# Editing a nanobody against a Peronosporaceae ankyrin repeat protein

The surface covered by the binder, a 112-residue nanobody, is a largely hydrophobic stretch of helices and flanking loops on an ankyrin repeat domain-containing protein from Peronosporaceae. All structures and outcomes here come from a structural model and, though plausible, remain unverified by experiment.

Target sequence: MKKGDVSWRSKQRAFLDAAADGNLAAVDTWLEGRDDGKGDVNATMGEGWTALQYAVAHARLAIVQRLLQESAIDLNATTM

Starting nanobody: EVQLVESGGGLVQAGGSLRLSCVASGIISDNDILAWYRQPPGNERDWVATILGGSLMYADSVKGRFTVSRDNAKNTLYLQMNSLEPEDTATYYCWDVLNNIWGQGTLVTVSS

Computed backbone of the complex, before any changes:
Amino acid sequence: MKKGDVSWRSKQRAFLDAAADGNLAAVDTWLEGRDDGKGDVNATMGEGWTALQYAVAHARLAIVQRLLQESAIDLNATTM
Amino acid sequence: EVQLVESGGGLVQAGGSLRLSCVASGIISDNDILAWYRQPPGNERDWVATILGGSLMYADSVKGRFTVSRDNAKNTLYLQMNSLEPEDTATYYCWDVLNNIWGQGTLVTVSS
């Protein structure tokens, strides 16, 4: 989803919020790519935290396990 | 089976410092995701700090006062706590995220 920065940022933010909040259905929606292609499992916003980093910070074990199923997951991401 | 043991807790006056240790019974590596949590009396566990790959992450309430680190040769995760406040009073736990193993906790009491 890159067609409008505002719409894409809103969906990317929703994905990161879902990871922090434990909303597995919303995480699945992003990862499965229902509208304009598959979402990036390593997506970040301006603060640089990935969904995995948010899920660990909020102790969201189900989200962590789901994210780890993604072959593209970056376990060594460096944040700014 | 990996086990985690926290230590270093105790009673300290506000403004003081403590260093907590979390010793793993198995080998830890740069691929492990390791975190500190704390549970204030009567409350839920709150996130404190995480080492994830090359990233060090901190809760806003502890930034600038706490430093998380690890020593892979000693299989140990550390939490250096400076400028302690009464609100930091809690049982501190370490969490090995990939193995989903929690330590037993170490109590930190900060008196005014």

Numbering runs sequentially along each chain, without an antibody scheme. Initially, the nanobody's framework residues Tyr37 and Trp47 meet the target around Trp49 and Val56 to Ala59. Its CDR2 loop lies across the target's Gln53 and Leu75, while CDR3 reaches Leu61 and Val64. Every edit is to the nanobody, and each mutant is compared with the working design, the best so far.

## 1. Asp30→Ile

Asp30, in CDR1, has no stable contact with the target. Replacing it leaves predicted affinity essentially unchanged, and the edit is not kept. Ile30 also finds no partner, which probably explains why exchanging a charge for a hydrocarbon matters so little.

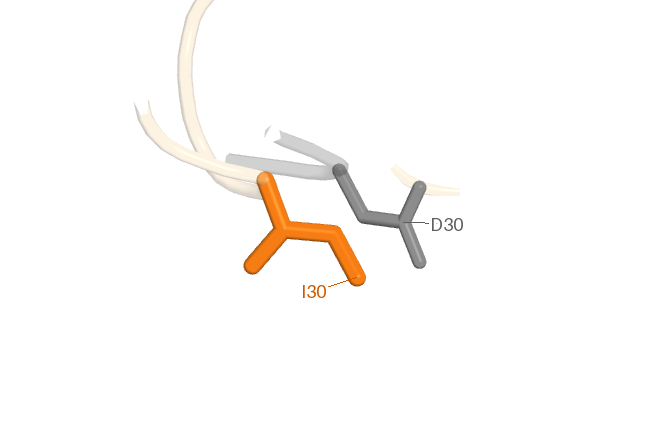
Asp30→Ile, with no target residue near enough to draw; close-ups show old side chains in gray, new ones in orange and target residues in blue. In every panel, a dashed line is a polar contact in that particular model; only those that persist from model to model count as bonds in the text.

## 2. Asn31→Asp + Ser55→Ile

Asn31 of CDR1 makes no lasting contact, whereas Ser55 of CDR2 hydrogen-bonds to the target's Gln53 and Ala77 backbone. The pair brings a predicted loss and is dropped. The model cannot place this mutant reliably. Losing the serine hydroxyl is a plausible cause, though the added charge may contribute.

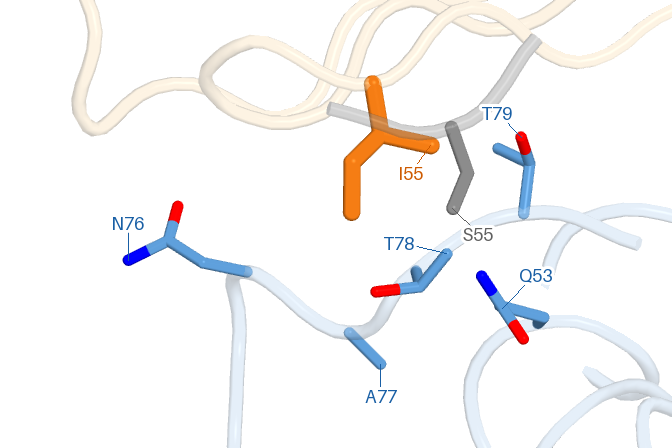
Ser55→Ile beside the target's Gln53 and Asn76 to Thr79.

## 3. Met57→Lys

Met57, in CDR2, rests against the target's Trp49 and Gln53. Predicted affinity increases greatly, and this mutant becomes the working design. Lys57 preserves both contacts and adds a hydrogen bond to the target's Glu47 backbone. Lysine probably suits this site because its hydrocarbon stem can lie against tryptophan while its charged tip reaches a polar, acidic loop.

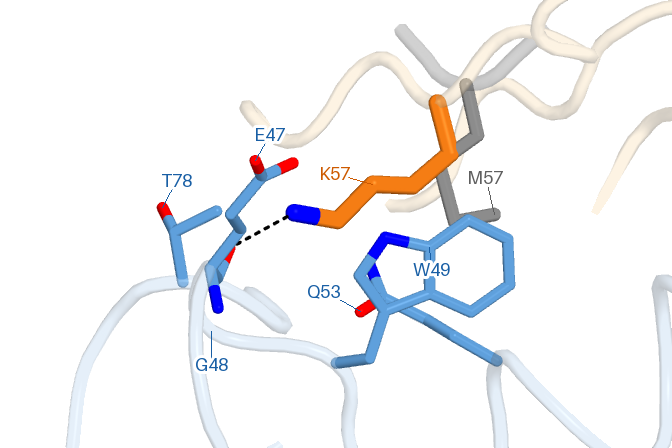
Met57→Lys near the target's Glu47, Trp49 and Gln53.

## 4. Leu52→Tyr

The nanobody's Leu52, in CDR2, nestles against the target's Leu52 and Leu75. A large predicted loss rules out the edit. Tyr52 touches the target's Gln53 and Leu75 but leaves its Leu52, and the bond from Lys57 to the target's Glu47 disappears. A rigid ring seems to fit this aliphatic patch poorly.

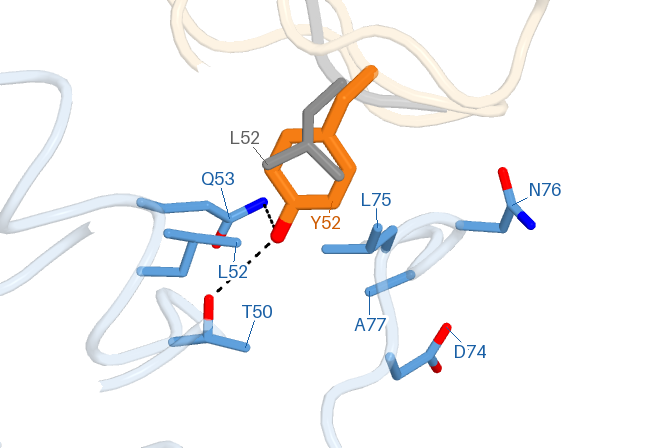
Leu52→Tyr among the target's Leu52, Gln53 and Leu75.

## 5. Thr50→Arg + Ser55→Phe + Val97→Ile

Thr50 (CDR2) and Val97 (CDR3) both contact the target's Val56, with Val97 also reaching Val64. Ser55 bonds to the target's Gln53 and lies against Ala77 and Thr78. Together the edits are predicted to diminish binding severely and are discarded. No dependable binding geometry emerges; enlarging three interface residues at once may overcrowd the site.

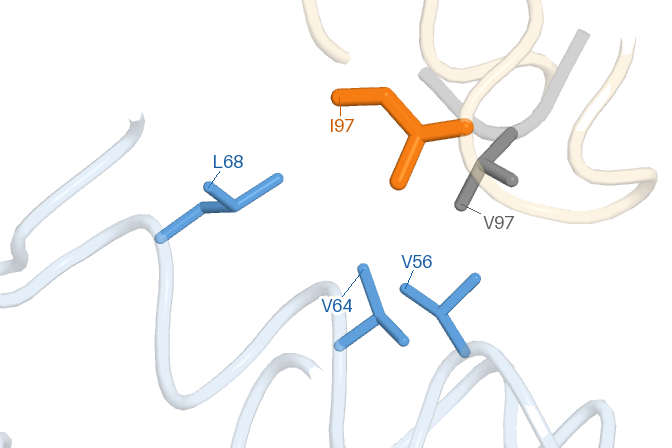
Val97→Ile beside the target's Val56, Val64 and Leu68.

## 6. Leu52→Met + Gly54→Ser

Leu52 touches the target's Leu52 and Leu75, while nearby Gly54 has no consistent partner. Predicted affinity holds level, so the working design stands. Met52 trades the target's Leu75 for Gln53, Ser54 hydrogen-bonds to its Asn76, and Lys57 loses its bond to Glu47. These changes may simply cancel.

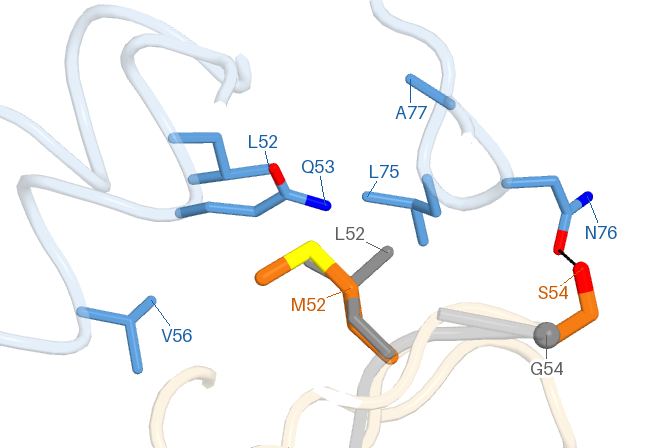
Leu52→Met + Gly54→Ser near the target's Leu52, Gln53, Leu75 and Asn76.

## 7. Asn31→Thr + Ile33→Val + Leu52→Met

In CDR1, Asn31 grazes the target's Leu75 and Ile33 contacts its Leu52 and Val56; the nanobody's Leu52 still meets the target's Leu52 and Leu75. The result is a predicted gain, and all three edits are carried forward.

Thr31 and Val33 touch only lightly, but Met52 spans the target's Leu52, Gln53 and Leu75, and Gly54 gains a backbone hydrogen bond with its Ala77. CDR2 may be seated better, although no single edit can be credited. The bond from Lys57 to the target's Glu47 is lost, so it appears dispensable.

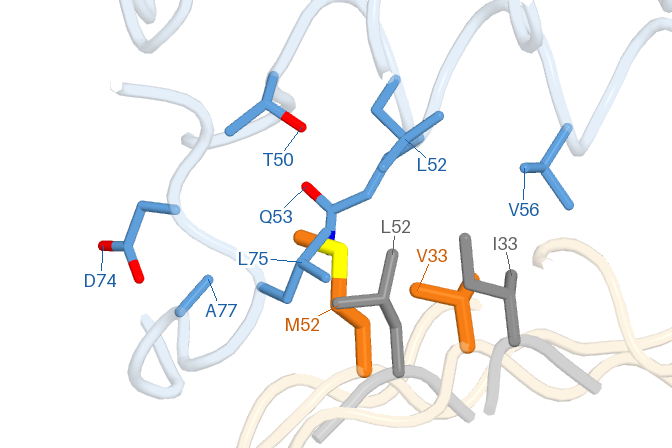
Leu52→Met + Ile33→Val facing the target's Leu52, Gln53, Val56 and Leu75.

## 8. Gly54→Val + Ser55→Leu

Both original residues form backbone hydrogen bonds with the target's Ala77; Gly54 also bonds to its Thr79, and Ser55 to its Gln53. Predicted affinity decreases sharply, and neither edit is retained. Val54 merely leans on the target's Thr78 and Leu55 on its Gln53. Bulky nonpolar groups apparently cannot compensate for the lost hydrogen bonds.

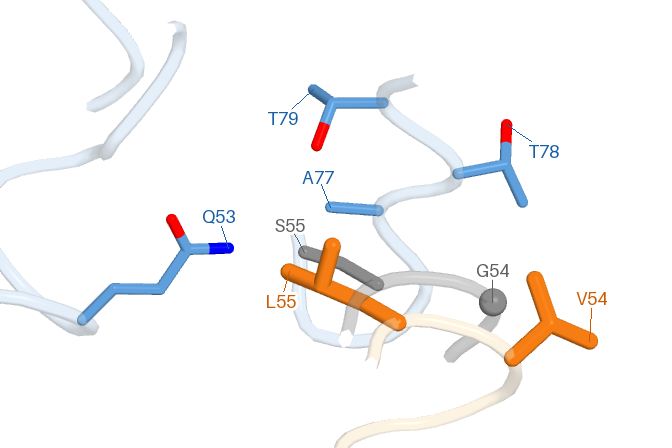
Gly54→Val + Ser55→Leu beside the target's Gln53 and Ala77 to Thr79.

## 9. Asp30→Glu + Ser55→Gly

Asp30 now brushes the target's Leu75 and Asn76, while Ser55 bonds to its Gln53 and Ala77. This mutant shows a predicted loss and is set aside. Glu30 remains peripheral. Gly55 keeps the backbone bond to the target's Ala77 but cannot bond to Gln53, and Gly54 loses its own bond to Ala77. The missing serine side chain is the likelier cause.

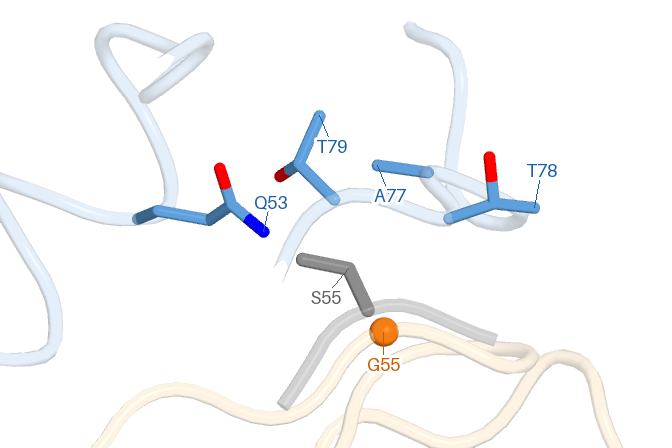
Ser55→Gly near the target's Gln53 and Ala77.

## 10. Ser55→His + Trp95→Tyr

Ser55 links the target's Gln53 and Ala77, and Trp95 of CDR3 lies against its Val56. The predicted loss is large, leaving the working design in place. The modelled complex is too uncertain to interpret. Histidine may be too big for the serine's space, or tyrosine may cover the helix less well than tryptophan.

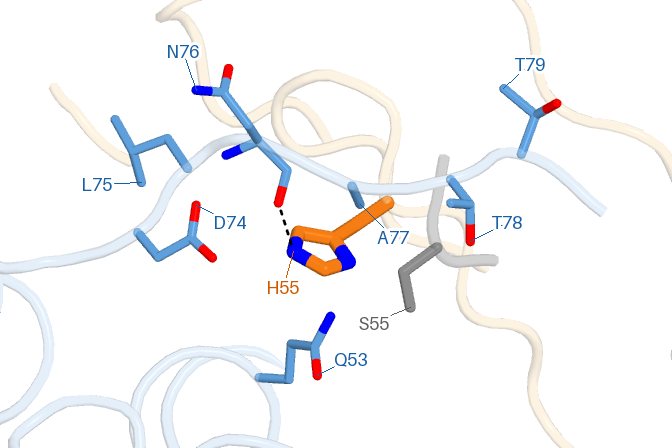
Ser55→His beside the target's Gln53 and Asp74 to Thr79.

## 11. Gly54→Ser

The Gly54 backbone hydrogen-bonds to the target's Ala77 and Thr79. Serine makes no appreciable difference to predicted affinity, and glycine stays. Ser54 only skims the target's Asn76 and Ala77, suggesting that the bonds at this position are less important than they look.

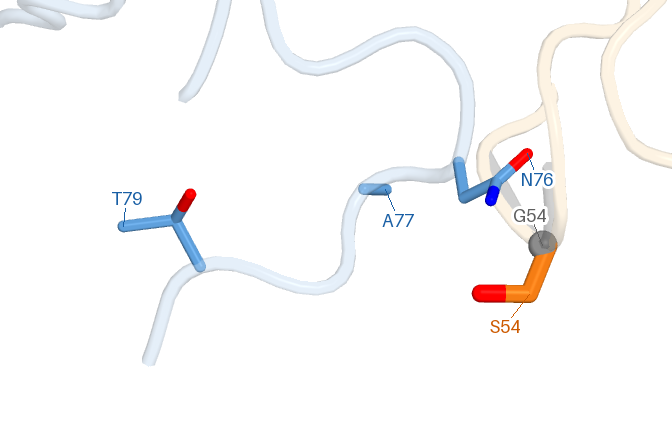
Gly54→Ser near the target's Asn76, Ala77 and Thr79.

## 12. Asp32→Asn + Leu98→Ile

Asp32 of CDR1 has no regular contact, and Leu98 of CDR3 touches the target's Leu68. The combination is predicted to boost binding and becomes the working design. Asn32 remains unengaged, while Ile98 reaches both Leu68 and Leu75 of the target. Broader hydrophobic contact could explain the gain, but so could removing a negative charge.

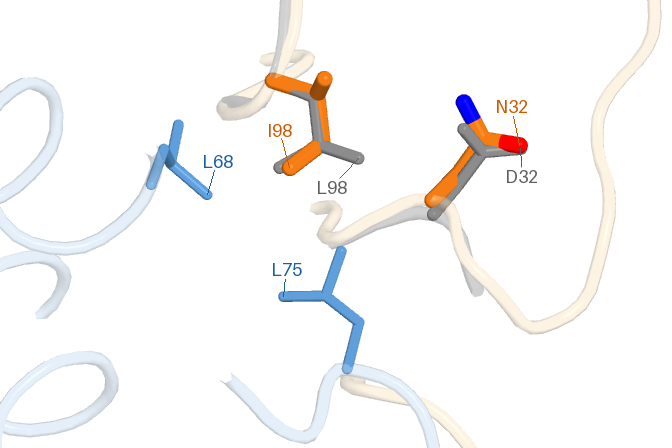
Leu98→Ile + Asp32→Asn, with the target's Leu68 and Leu75.

## 13. Lys57→Arg + Ile98→Leu + Asn100→Tyr

Lys57 contacts the target's Trp49 and Gln53, Ile98 its Leu68 and Leu75, and Asn100 of CDR3 its Leu61. Predicted affinity decreases steeply, and the mutant is rejected.

Arg57 adds hydrogen bonds to the target's Gln53 and Gly48 backbone, Leu98 keeps the same partners, and Tyr100 extends to its Gln65 and Leu68. However, Tyr37 loses its bonds to the target's Ala57 and Ala59 backbone, and Thr50 leaves its Val56. New contacts at the edges may come at the expense of the centre.

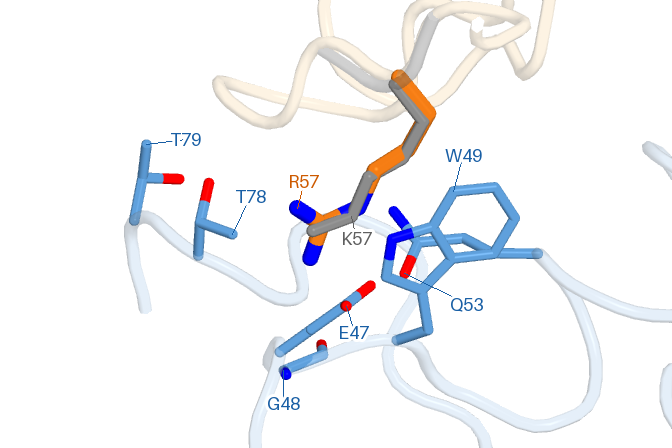
Lys57→Arg near the target's Gly48, Trp49 and Gln53.

## 14. Thr31→Ser + Lys57→Val

Thr31 lightly touches the target's Leu75 and Asn76, and Lys57 lies along its Trp49 and Gln53. A predicted loss follows, so both edits are dropped. Ser31 falls out of contact, and Val57 keeps the target's Trp49 but exchanges Gln53 for Thr79. Short, uncharged valine probably cannot reproduce lysine's reach.

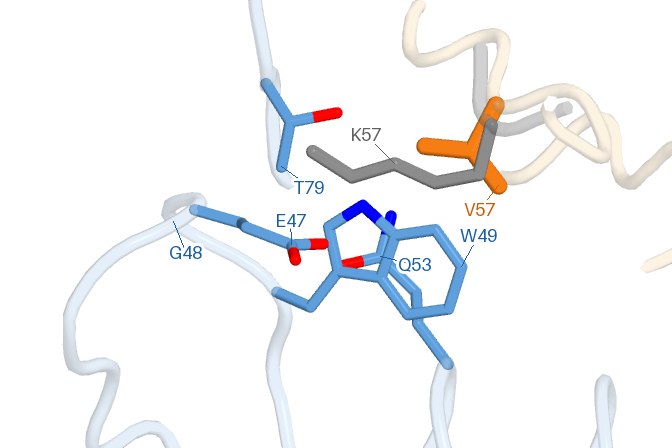
Lys57→Val beside the target's Trp49, Gln53 and Thr79.

## 15. Thr31→Gln + Thr50→Leu + Lys57→Gln

Thr31 skirts the target's Leu75 and Asn76, Thr50 meets its Val56, and Lys57 its Trp49 and Gln53. These edits are predicted to diminish binding greatly and are not adopted. Gln31 stays marginal, and Gln57 hydrogen-bonds to the target's Trp49 but leaves Gln53. Leu50 now presses on the target's Gln53, which loses its bond to Ser55. Disturbance around that glutamine may underlie the loss.

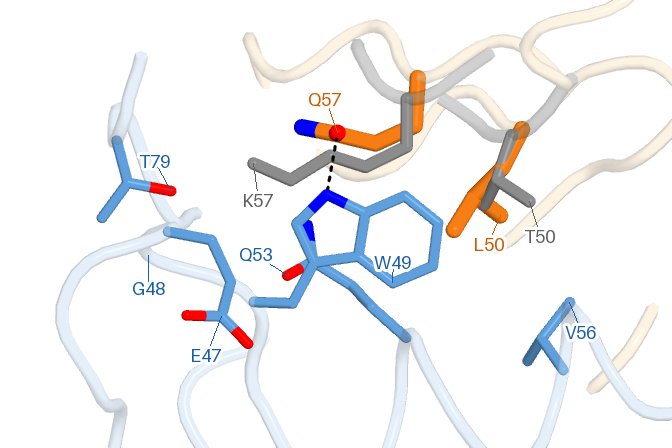
Lys57→Gln + Thr50→Leu around the target's Trp49, Gln53 and Val56.

## 16. Thr31→Ser + Met52→Ile + Gly53→Ser

Thr31 sits at the rim, Met52 covers the target's Leu52, Gln53 and Leu75, and Gly53 of CDR2 pairs with the Leu75 backbone. Predicted affinity decreases, and the working design is unchanged. Ser31 loses contact, while Ile52 retains methionine's partners. Ser53 replaces the backbone pairing with side-chain bonds to the target's Leu75 and Ala77 backbone, possibly a poorer arrangement.

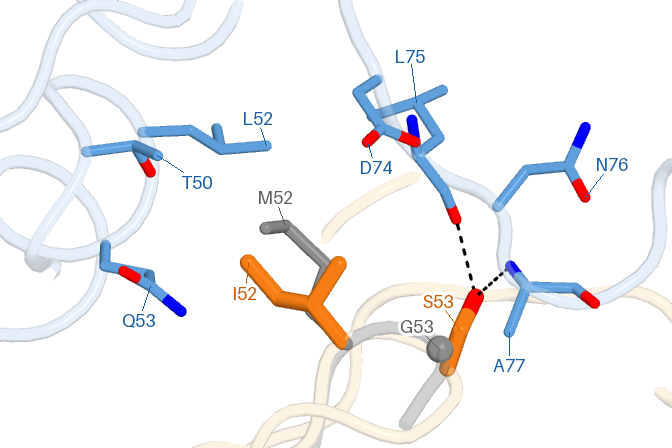
Met52→Ile + Gly53→Ser near the target's Leu52, Gln53 and Leu75 to Ala77.

## 17. Val97→Ile

Val97 sits against the target's Val56 and Val64. Adding just one carbon produces a large predicted loss, so valine is kept. Ile97 no longer reaches the target's Val64, and the disruption spreads: Tyr37 loses its bond to Ala57, Ser55 its backbone bond to Ala77, and Ile98 its contact with Leu68. A tight fit here probably positions the whole nanobody.

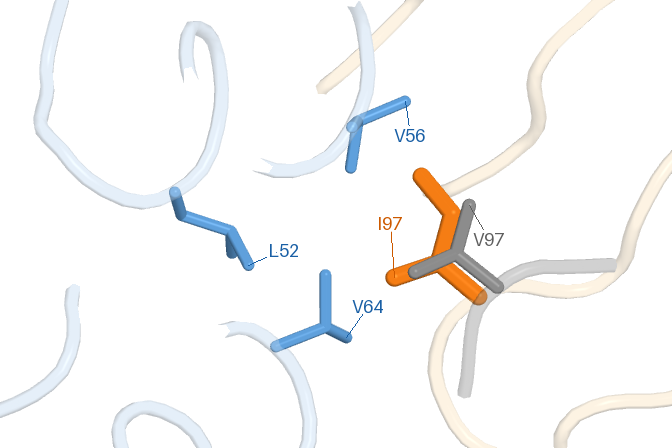
Val97→Ile against the target's Leu52, Val56 and Val64.

## 18. Gly53→Ser + Ser55→Gly

Gly53 pairs with the backbone of the target's Leu75, and Ser55 bonds to its Gln53, Ala77 and Thr79. The swap gives a heavy predicted loss and is discarded. Ser53 turns to the target's Asn76, Gly55 scarcely reaches its Ala77, and Met52 loses its Leu52. CDR2 seems to depend on where the hydroxyl sits.

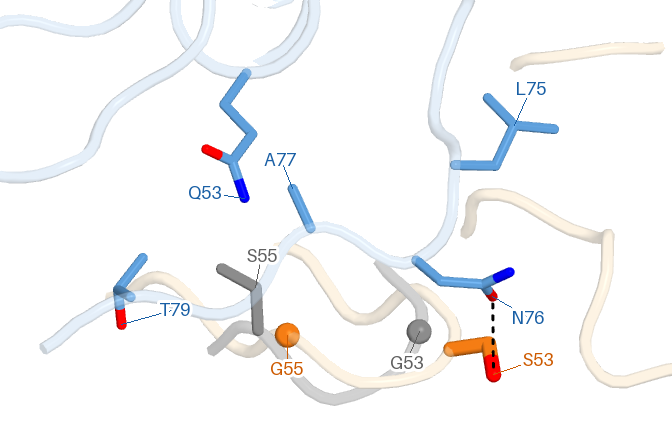
Gly53→Ser + Ser55→Gly beside the target's Gln53, Leu75, Asn76 and Ala77.

## 19. Met52→Trp

Met52 bridges the target's Leu52, Gln53 and Leu75. Tryptophan is predicted to diminish binding substantially and is not retained. Trp52 gives up the target's Leu75 for Asn76 and bonds to its Ala77 backbone, while Gly53 and Ser55 lose their backbone pairing. As with tyrosine, the ring is probably too bulky, here prying the loops apart.

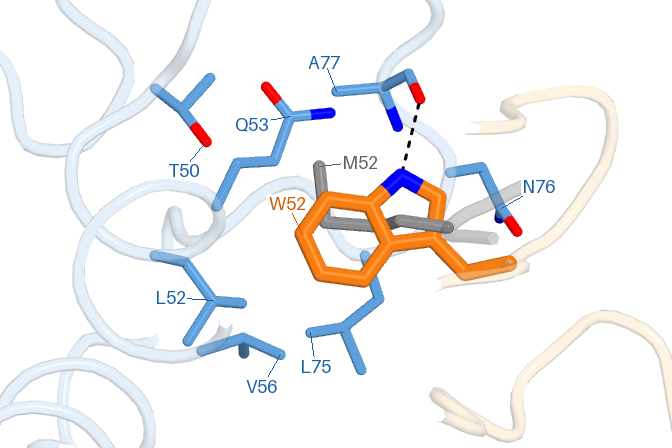
Met52→Trp among the target's Leu52, Gln53 and Leu75 to Ala77.

## The resulting design

The best design overall is mutant 12, carrying Asn31→Thr + Asp32→Asn + Ile33→Val + Leu52→Met + Met57→Lys + Leu98→Ile. It shows a large predicted gain over the start, with a confidently modelled interface.

Final nanobody: EVQLVESGGGLVQAGGSLRLSCVASGIISDTNVLAWYRQPPGNERDWVATIMGGSLKYADSVKGRFTVSRDNAKNTLYLQMNSLEPEDTATYYCWDVINNIWGQGTLVTVSS

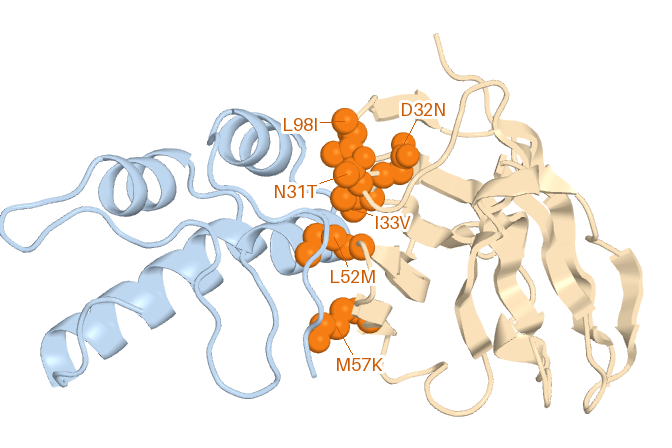
The final complex, with the target in pale blue, the nanobody in pale orange and side chains that differ from the start as orange spheres.

## What this target wants from a binder

On the target's helices, the predictions favor closely fitting, modestly sized side chains: Val97 against Val56 and Val64, Thr50 against Val56, and Ile98 against Leu68 and Leu75. The nanobody's Tyr37, Trp47 and Trp95 supply the aromatic contacts, with Tyr37 also bonding to the target's backbone, and Asn100 covers the target's Leu61.

In CDR2, the predictions favor lysine at 57 beside the target's Trp49 and Gln53, the clearest single gain, and methionine or leucine at 52. Gly53 and Ser55 pair with the backbone of the target's Leu75 and Ala77, and the serine hydroxyl engages its Gln53. Every mutant altering either residue shows a predicted loss, though always alongside other edits. Nanobody position 30 tolerates isoleucine, and 54 tolerates serine.

The predictions argue against aromatic rings at 52, extra bulk at 97, and new peripheral contacts that cost the hydrogen bonds of Tyr37 or CDR2.